# Tuning a minibinder against archaeal RNA polymerase subunit H

Subunit H is a small component of the DNA-directed RNA polymerase of Archaea. The site used here combines a helical patch of leucine and tyrosine side chains with neighboring strands and loops that offer aromatic rings and several positive charges. The binder is a helical protein of 78 residues.

Target sequence: MMGHQWVPKHRLMKEDEVLALLAKYGIRKNQLPKMLDGDPMAMLVGAKPGDVIEITRVRETSGENKYYRVVVRSLME

Starting binder: SAARRFFERNGELAAINYLGMLAYPEDAGEIDRRWKELVDRVLSPELREEARRLAEEARSGSLEEAARRFVEVVRALS

A model of the two together, with the target as the first chain:
């Protein structure tokens, strides 16, 4: 049936880490791509609207690649 | 150009996230797909193909380096 898949690590970033990230890249939080607060991974890590999630993927060779999402409230209703 | 203005305004992190979506499409949700569509609309076909190539390299290399190179290519070709 369904087997386990390698799922990238989702980590809820601390506020100081978010500020450092935004300053490093010279952007504001609302310029990040979004993730719904109803996304299973957002729910798993307890993220709320306004939180930033760091997603980590292992490179095919070695090391890690990281990318980021800001959590937003689902308004699809 | 729209592509150049977009990445100048949104920085290298936008390129990191865009290439990340290309490299790991299984990680993208519906909102990510809409965001990617927006980015695709400001890129020429040539830039979209270069992005795809750089994203493939990022699967075995550095996504941050690939993103930096992409921004340079956008600047050069826009």

All the structures and binding effects described here come from computation, not from measurement. Each design is made from, and compared with, the parent sequence, meaning the best one so far. Mutations are always in the binder.

## Isoleucine in place of Glu12, glutamate in place of Asp32

With isoleucine at 12 and glutamate at 32, predicted binding is reduced. In the parent, Glu12 lies against the target's Tyr25, and Asp32 forms a salt bridge with the target's Arg69. The new design has no reliable modelled pose, and either mutation could be responsible.

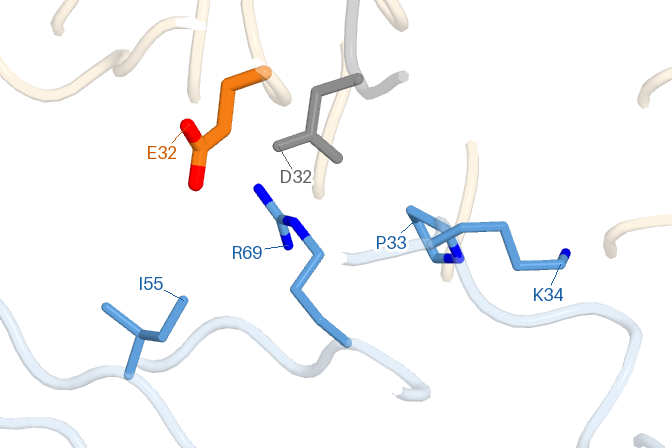
Glutamate in place of Asp32 near the target's Lys34 and Arg69, with the old side chain gray, the new one orange and target residues blue. Each close-up shows one of several predicted models, with close polar atoms joined by dashes; the text follows the consensus of the predictions, so the two can differ.

## Glycine in place of Ile31

Glycine at 31 gives a better predicted binder, and this becomes the parent sequence. Ile31, in the third helix, rests on the target's Lys34 and Leu36, whereas glycine only grazes Lys34. Lost contact does not explain a gain, though removing a branched side chain may let the helix settle more comfortably.

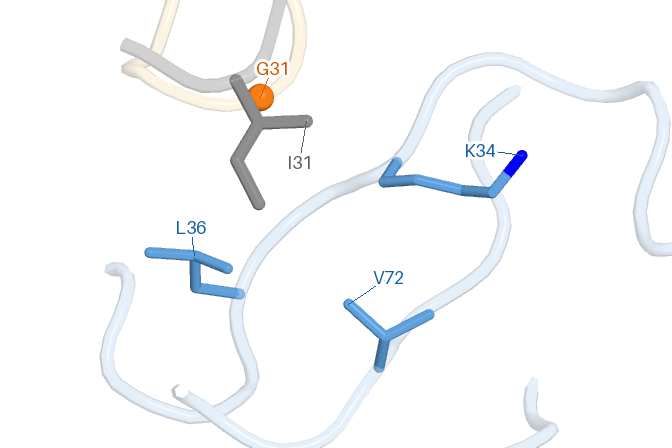
Glycine in place of Ile31, beside the target's Lys34 and Leu36.

## Aspartate in place of Glu64

Shortening residue 64 to aspartate leaves predicted binding about the same, so glutamate stays. Glu64, in the fifth helix, makes a salt bridge to the target's Lys24 and a hydrogen bond to its Tyr25. Aspartate loses both, and the binder's Arg59 also gives up its salt bridge to the target's Glu60. These links appear to count for little.

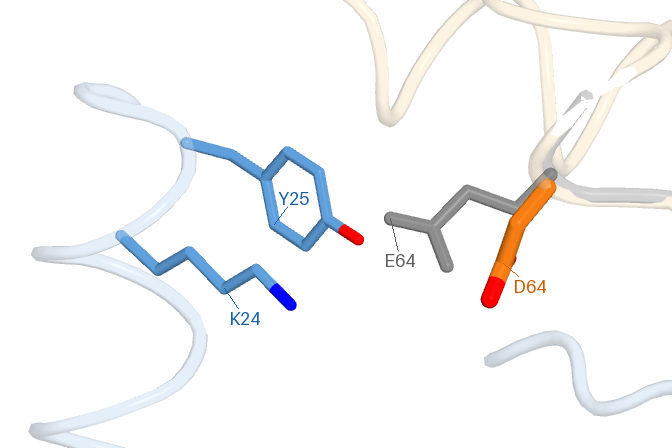
Aspartate in place of Glu64, with the target's Lys24 and Tyr25.

## Leucine in place of Glu26

The design with leucine at 26 ranks far lower. Glu26 sits in the loop after the second helix, lying against the target's Arg57 and pairing with its charge. Leucine cannot make that salt bridge, a likely reason why no dependable pose emerges.

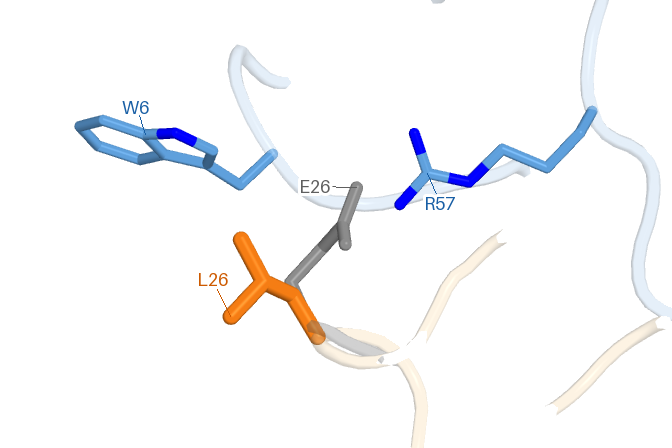
Leucine in place of Glu26, near the target's Trp6 and Arg57.

## Glutamate in place of Asp27

Lengthening residue 27 to glutamate makes a much poorer predicted binder. Asp27 forms a salt bridge with the target's Arg57, hydrogen-bonds to its Tyr67, and nestles against that ring and Pro8. The mutant cannot be placed with confidence. Since the charge is preserved, the extra methylene probably puts the carboxylate out of register with its partners.

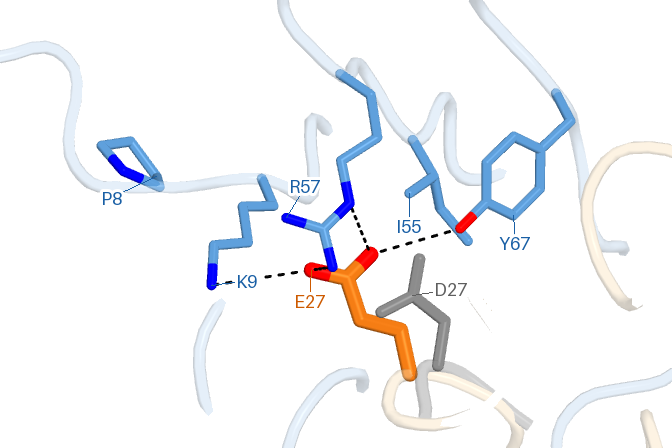
Glutamate in place of Asp27, among the target's Pro8, Arg57 and Tyr67.

## Asparagine in place of Ser60

Asparagine at 60 ranks about level with the parent and is not kept. Ser60 ends the fourth helix with a backbone hydrogen bond to the target's Thr61. Asparagine merely brushes the target's Glu60 and Thr61, and the binder's Arg59 loses its hold on Glu60. This edge of the interface seems forgiving.

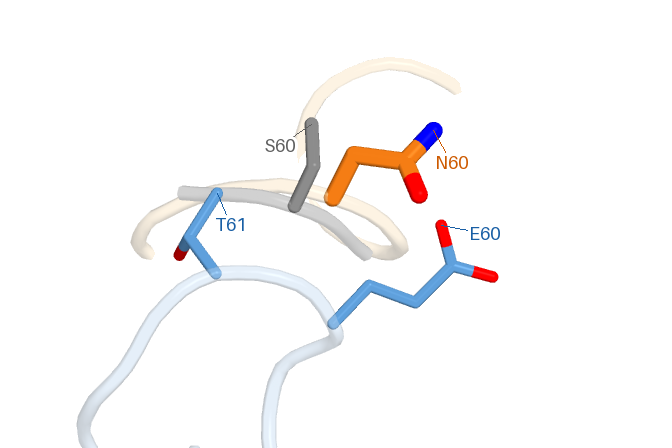
Asparagine in place of Ser60, next to the target's Glu60 and Thr61.

## Glutamate in place of Tyr24

Predicted binding falls sharply with glutamate at 24. This loop tyrosine packs against the target's Arg57 and Tyr67 and hydrogen-bonds to its Asn65. Without it, the model finds no convincing arrangement. An acid might seem a good partner for arginine, but it probably cannot replace the ring's broad surface, and it adds charge close to the binder's own Glu26 and Asp27.

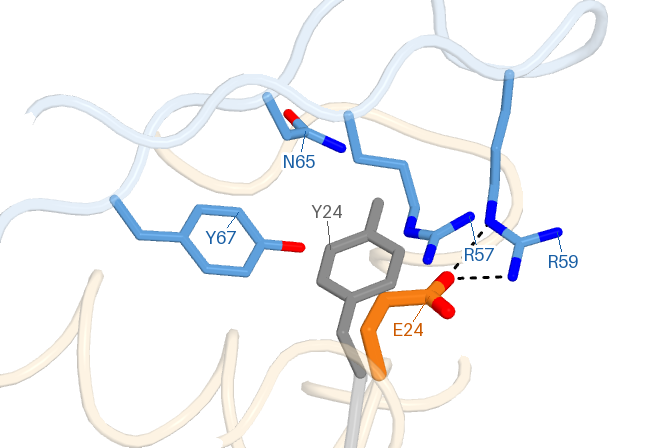
Glutamate in place of Tyr24, facing the target's Arg57, Asn65 and Tyr67.

## Leucine in place of Asp27

Leucine at 27 ranks far below the parent. It branches like aspartate but can form neither the salt bridge to the target's Arg57 nor the hydrogen bond to its Tyr67, and the pose is again uncertain. Together with the glutamate result, this suggests the position needs both a carboxylate and a short reach.

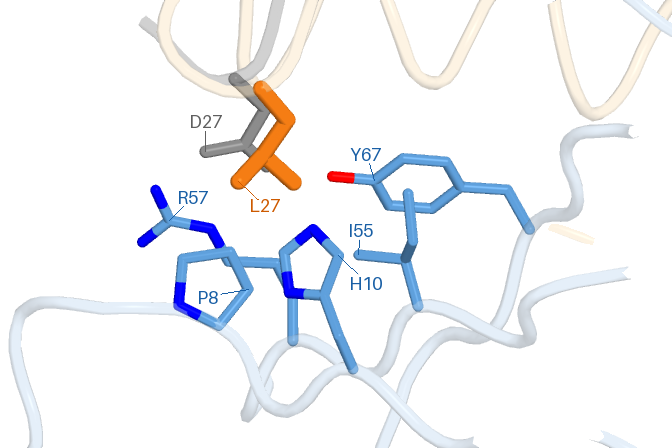
Leucine in place of Asp27, with the variant laid onto the earlier design's pose near the target's Pro8, Arg57 and Tyr67.

## Arginine in place of Gly61

Arginine at 61 improves predicted binding and is carried forward. In the loop before the fifth helix, Gly61 makes backbone hydrogen bonds to the target's Arg59 and Asn65. Arginine keeps only the Asn65 bond, and the binder's Arg59 stops packing against the target's Glu60. The contacts leave the gain unexplained.

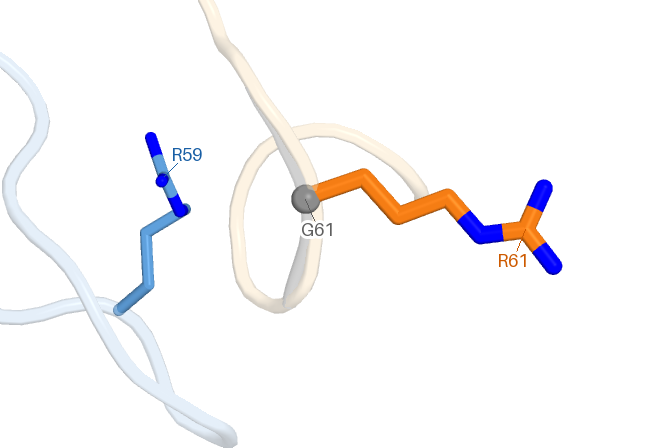
Arginine in place of Gly61, near the target's Arg59.

## Alanine in place of Gly20, tyrosine in place of Trp35

Alanine at 20 and tyrosine at 35 together rank higher, and both join the parent sequence. Gly20 has no steady contact, while alanine's methyl group reaches the target's Tyr67. Tyrosine covers the target's Pro33 just as tryptophan does. Alanine may fill a small gap and stabilize the second helix, but the two mutations' contributions cannot be separated.

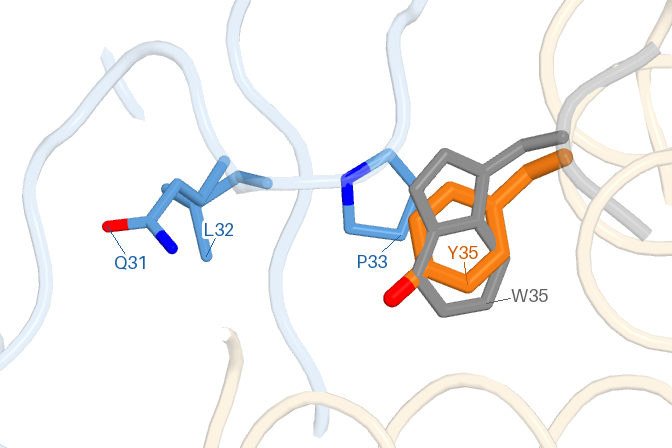
Tyrosine in place of Trp35, by the target's Gln31, Leu32 and Pro33.

## Methionine in place of Ala28, asparagine in place of Gly29, lysine in place of Arg59

The combination of Met28, Asn29 and Lys59 is a better predicted binder and becomes the new parent. Residue 28 has no lasting target contact in either form. Gly29 skims the target's Asp39, and asparagine adds faint contact with its Lys34 and Met35. Lys59 keeps the backbone hydrogen bond to the target's Glu60 but not the salt bridge, and the binder's Arg61 loses its bond to the target's Asn65. Nothing here clearly accounts for the improvement, and no single mutation can take the credit.

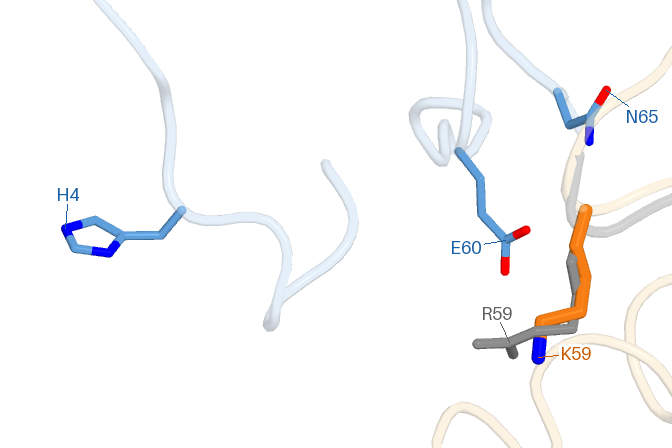
Lysine in place of Arg59, with the target's His4, Glu60 and Asn65.

## Glutamine in place of Arg9

With glutamine at 9, predicted binding is essentially unchanged, and the parent stands. This first-helix position hydrogen-bonds to the target's Gln31 through its backbone, which glutamine does as well as arginine.

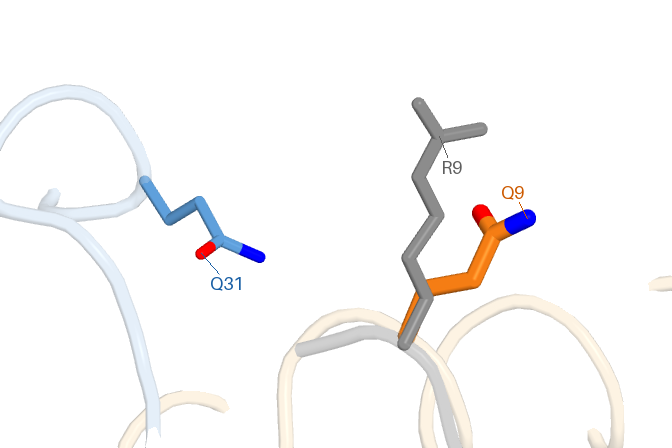
Glutamine in place of Arg9, beside the target's Gln31.

## Aspartate in place of Asn10, asparagine in place of Glu26, glutamate in place of Ser62

A design carrying Asp10, Asn26 and Glu62 ranks lower. Asp10 retains the hydrogen bond to the target's Gln31 and adds some packing there, while residue 62 stays on the fringe of the target's Arg59 and Asn65. Asn26 loses the salt bridge to the target's Arg57. That loss is the likeliest cause given the leucine result at 26, although this design does not isolate it.

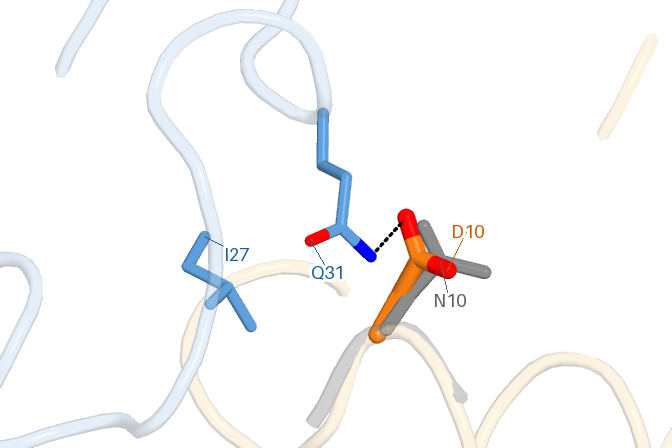
Aspartate in place of Asn10, near the target's Ile27 and Gln31.

## Glutamate in place of Ala58

Glutamate at 58 yields a poorer predicted binder. Ala58, in the fourth helix, bonds to the target's Asn65 through its backbone, and glutamate bonds through its side chain instead. The binder's Arg61 loses the backbone bond it makes to the target's Arg59 in the current parent, and the binder's Leu63 leaves the target's Tyr67. The larger residue may be nudging this corner out of position.

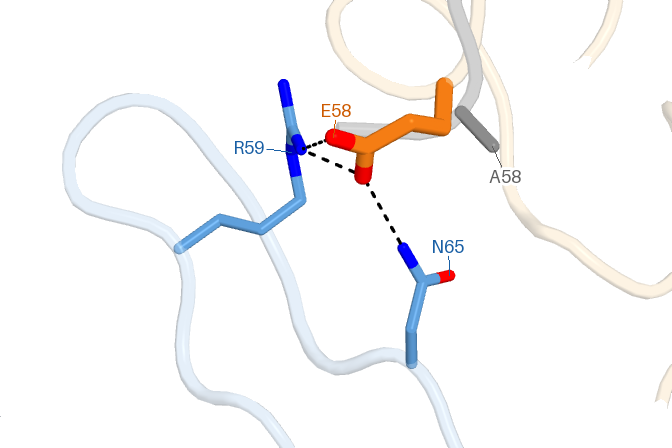
Glutamate in place of Ala58, by the target's Arg59 and Asn65.

## Threonine in place of Arg9

Threonine at 9 makes no real difference to the ranking, so arginine remains. The backbone hydrogen bond to the target's Gln31 survives, as it does with glutamine, suggesting that the side chain matters little.

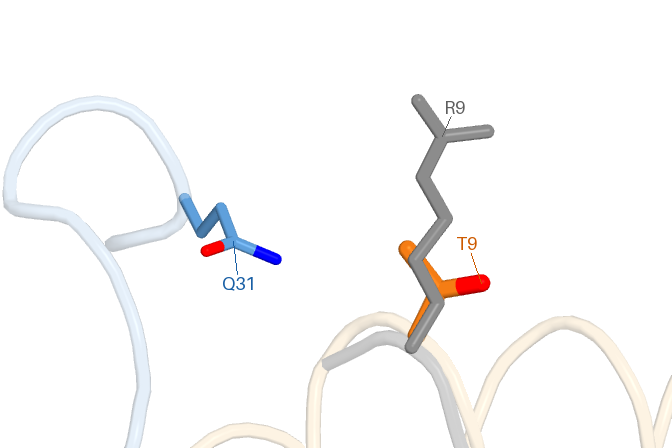
Threonine in place of Arg9, with the target's Gln31.

## Tyrosine in place of Leu63

Tyrosine at 63 greatly reduces predicted binding. Like leucine, it packs against the target's Asn65 and Tyr67 and makes a backbone bond to Asn65, and the binder's Arg61 even regains a bond there. However, the binder's Tyr24 loses its contacts with Asn65 and Tyr67, and Glu26 loses its salt bridge to the target's Arg57. The bulky ring seems to keep its own place at its neighbors' expense.

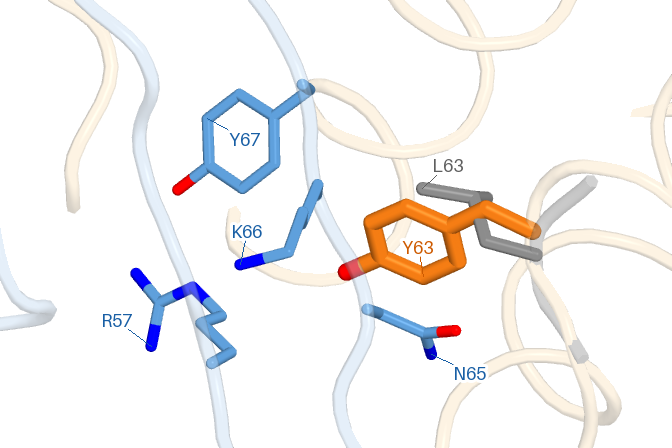
Tyrosine in place of Leu63, among the target's Arg57, Asn65 and Tyr67.

## Alanine in place of Ser60

Alanine at 60 ranks much the same as the parent and is set aside. The backbone hydrogen bond to the target's Thr61 persists, so serine's hydroxyl looks dispensable, in keeping with the tolerance for asparagine.

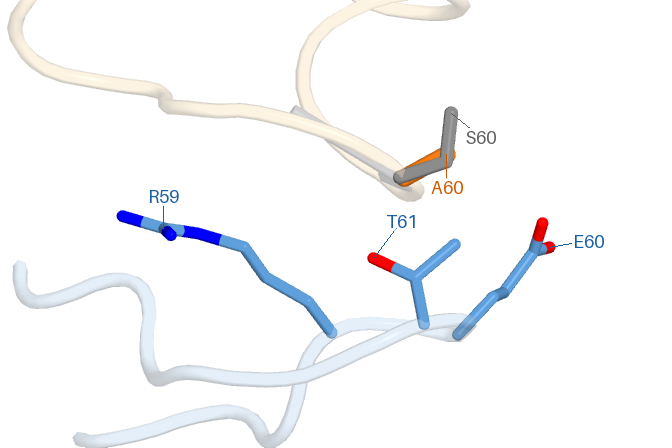
Alanine in place of Ser60, near the target's Glu60 and Thr61.

## Phenylalanine in place of Leu63

The design with phenylalanine at 63 is a far poorer predicted binder. It keeps leucine's contacts, and Arg61 again picks up a backbone bond to the target's Asn65. But the binder's Tyr24 loses its links to the target's Asn65 and Tyr67, and the binder's Ile16 also comes off Tyr67. Both aromatic residues disturb Tyr24, which points to the ring's bulk as the problem, with or without a hydroxyl.

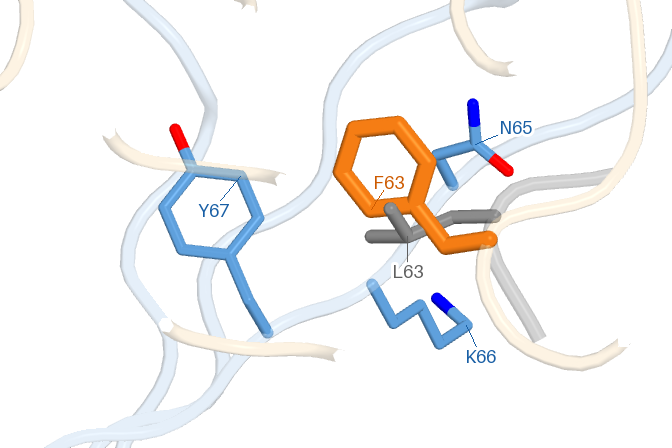
Phenylalanine in place of Leu63, against the target's Asn65 and Tyr67.

## Methionine in place of Arg9, alanine in place of Leu13, alanine in place of Leu63

Combining Met9, Ala13 and Ala63 ranks far lower, and no trustworthy pose results. In the parent, Leu13 fills a hydrophobic pocket formed by the target's Leu21, Tyr25, Ile27, Leu32 and Tyr68, while Leu63 covers its Asn65 and Tyr67. Position 9 tolerates other changes, so trimming one or both leucines is the probable cause, though the effects are not separated.

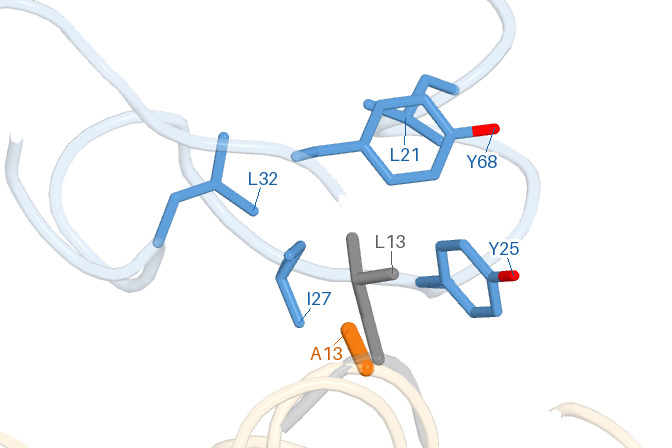
Alanine in place of Leu13, surrounded by the target's Leu21, Tyr25, Ile27, Leu32 and Tyr68.

## What this target wants from a binder

The best design carries Ala20, Met28, Asn29, Gly31, Tyr35, Lys59 and Arg61. It ranks far higher than the start, and its interface is predicted with confidence.

Final binder: SAARRFFERNGELAAINYLAMLAYPEDMNEGDRRYKELVDRVLSPELREEARRLAEEAKSRSLEEAARRFVEVVRALS

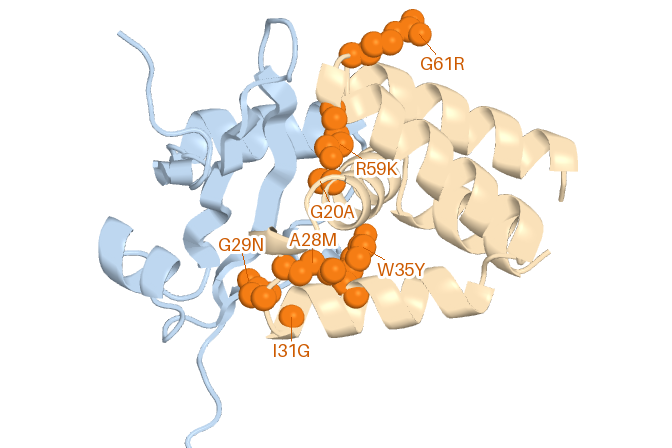
The whole final complex, with the target pale blue, the binder pale orange and the side chains that differ from the start as orange spheres.

The predictions favor a precise fit around the target's Arg57, Asn65 and Tyr67. On the binder, that means an aromatic ring at 24, an acid at 26 and specifically aspartate at 27. Leucine suits 63, where aromatic rings appear to crowd their neighbors, and alanine does better than glutamate at 58.

The second helix supplies much of the modelled hydrophobic contact. The binder's Leu13 occupies the pocket beside the target's Tyr25, Ile16 and Ala20 meet its Tyr67, and Met21 covers its Pro33 along with Tyr35 from the third helix. The binder's Asn17 hydrogen-bonds to the backbone of the target's Tyr68, and Asp32 pairs with its Arg69. None of these is tested alone, but all are worth preserving.

Glycine at 31 and arginine at 61 are each favored for reasons the contacts do not settle, while positions 9, 60 and 64 accept the substitutions tried singly. Above all, the predictions argue against neutralizing the acids that face the target's Arg57, lengthening Asp27, giving up the ring at 24, enlarging Leu63, or shrinking Leu13 and Leu63 together.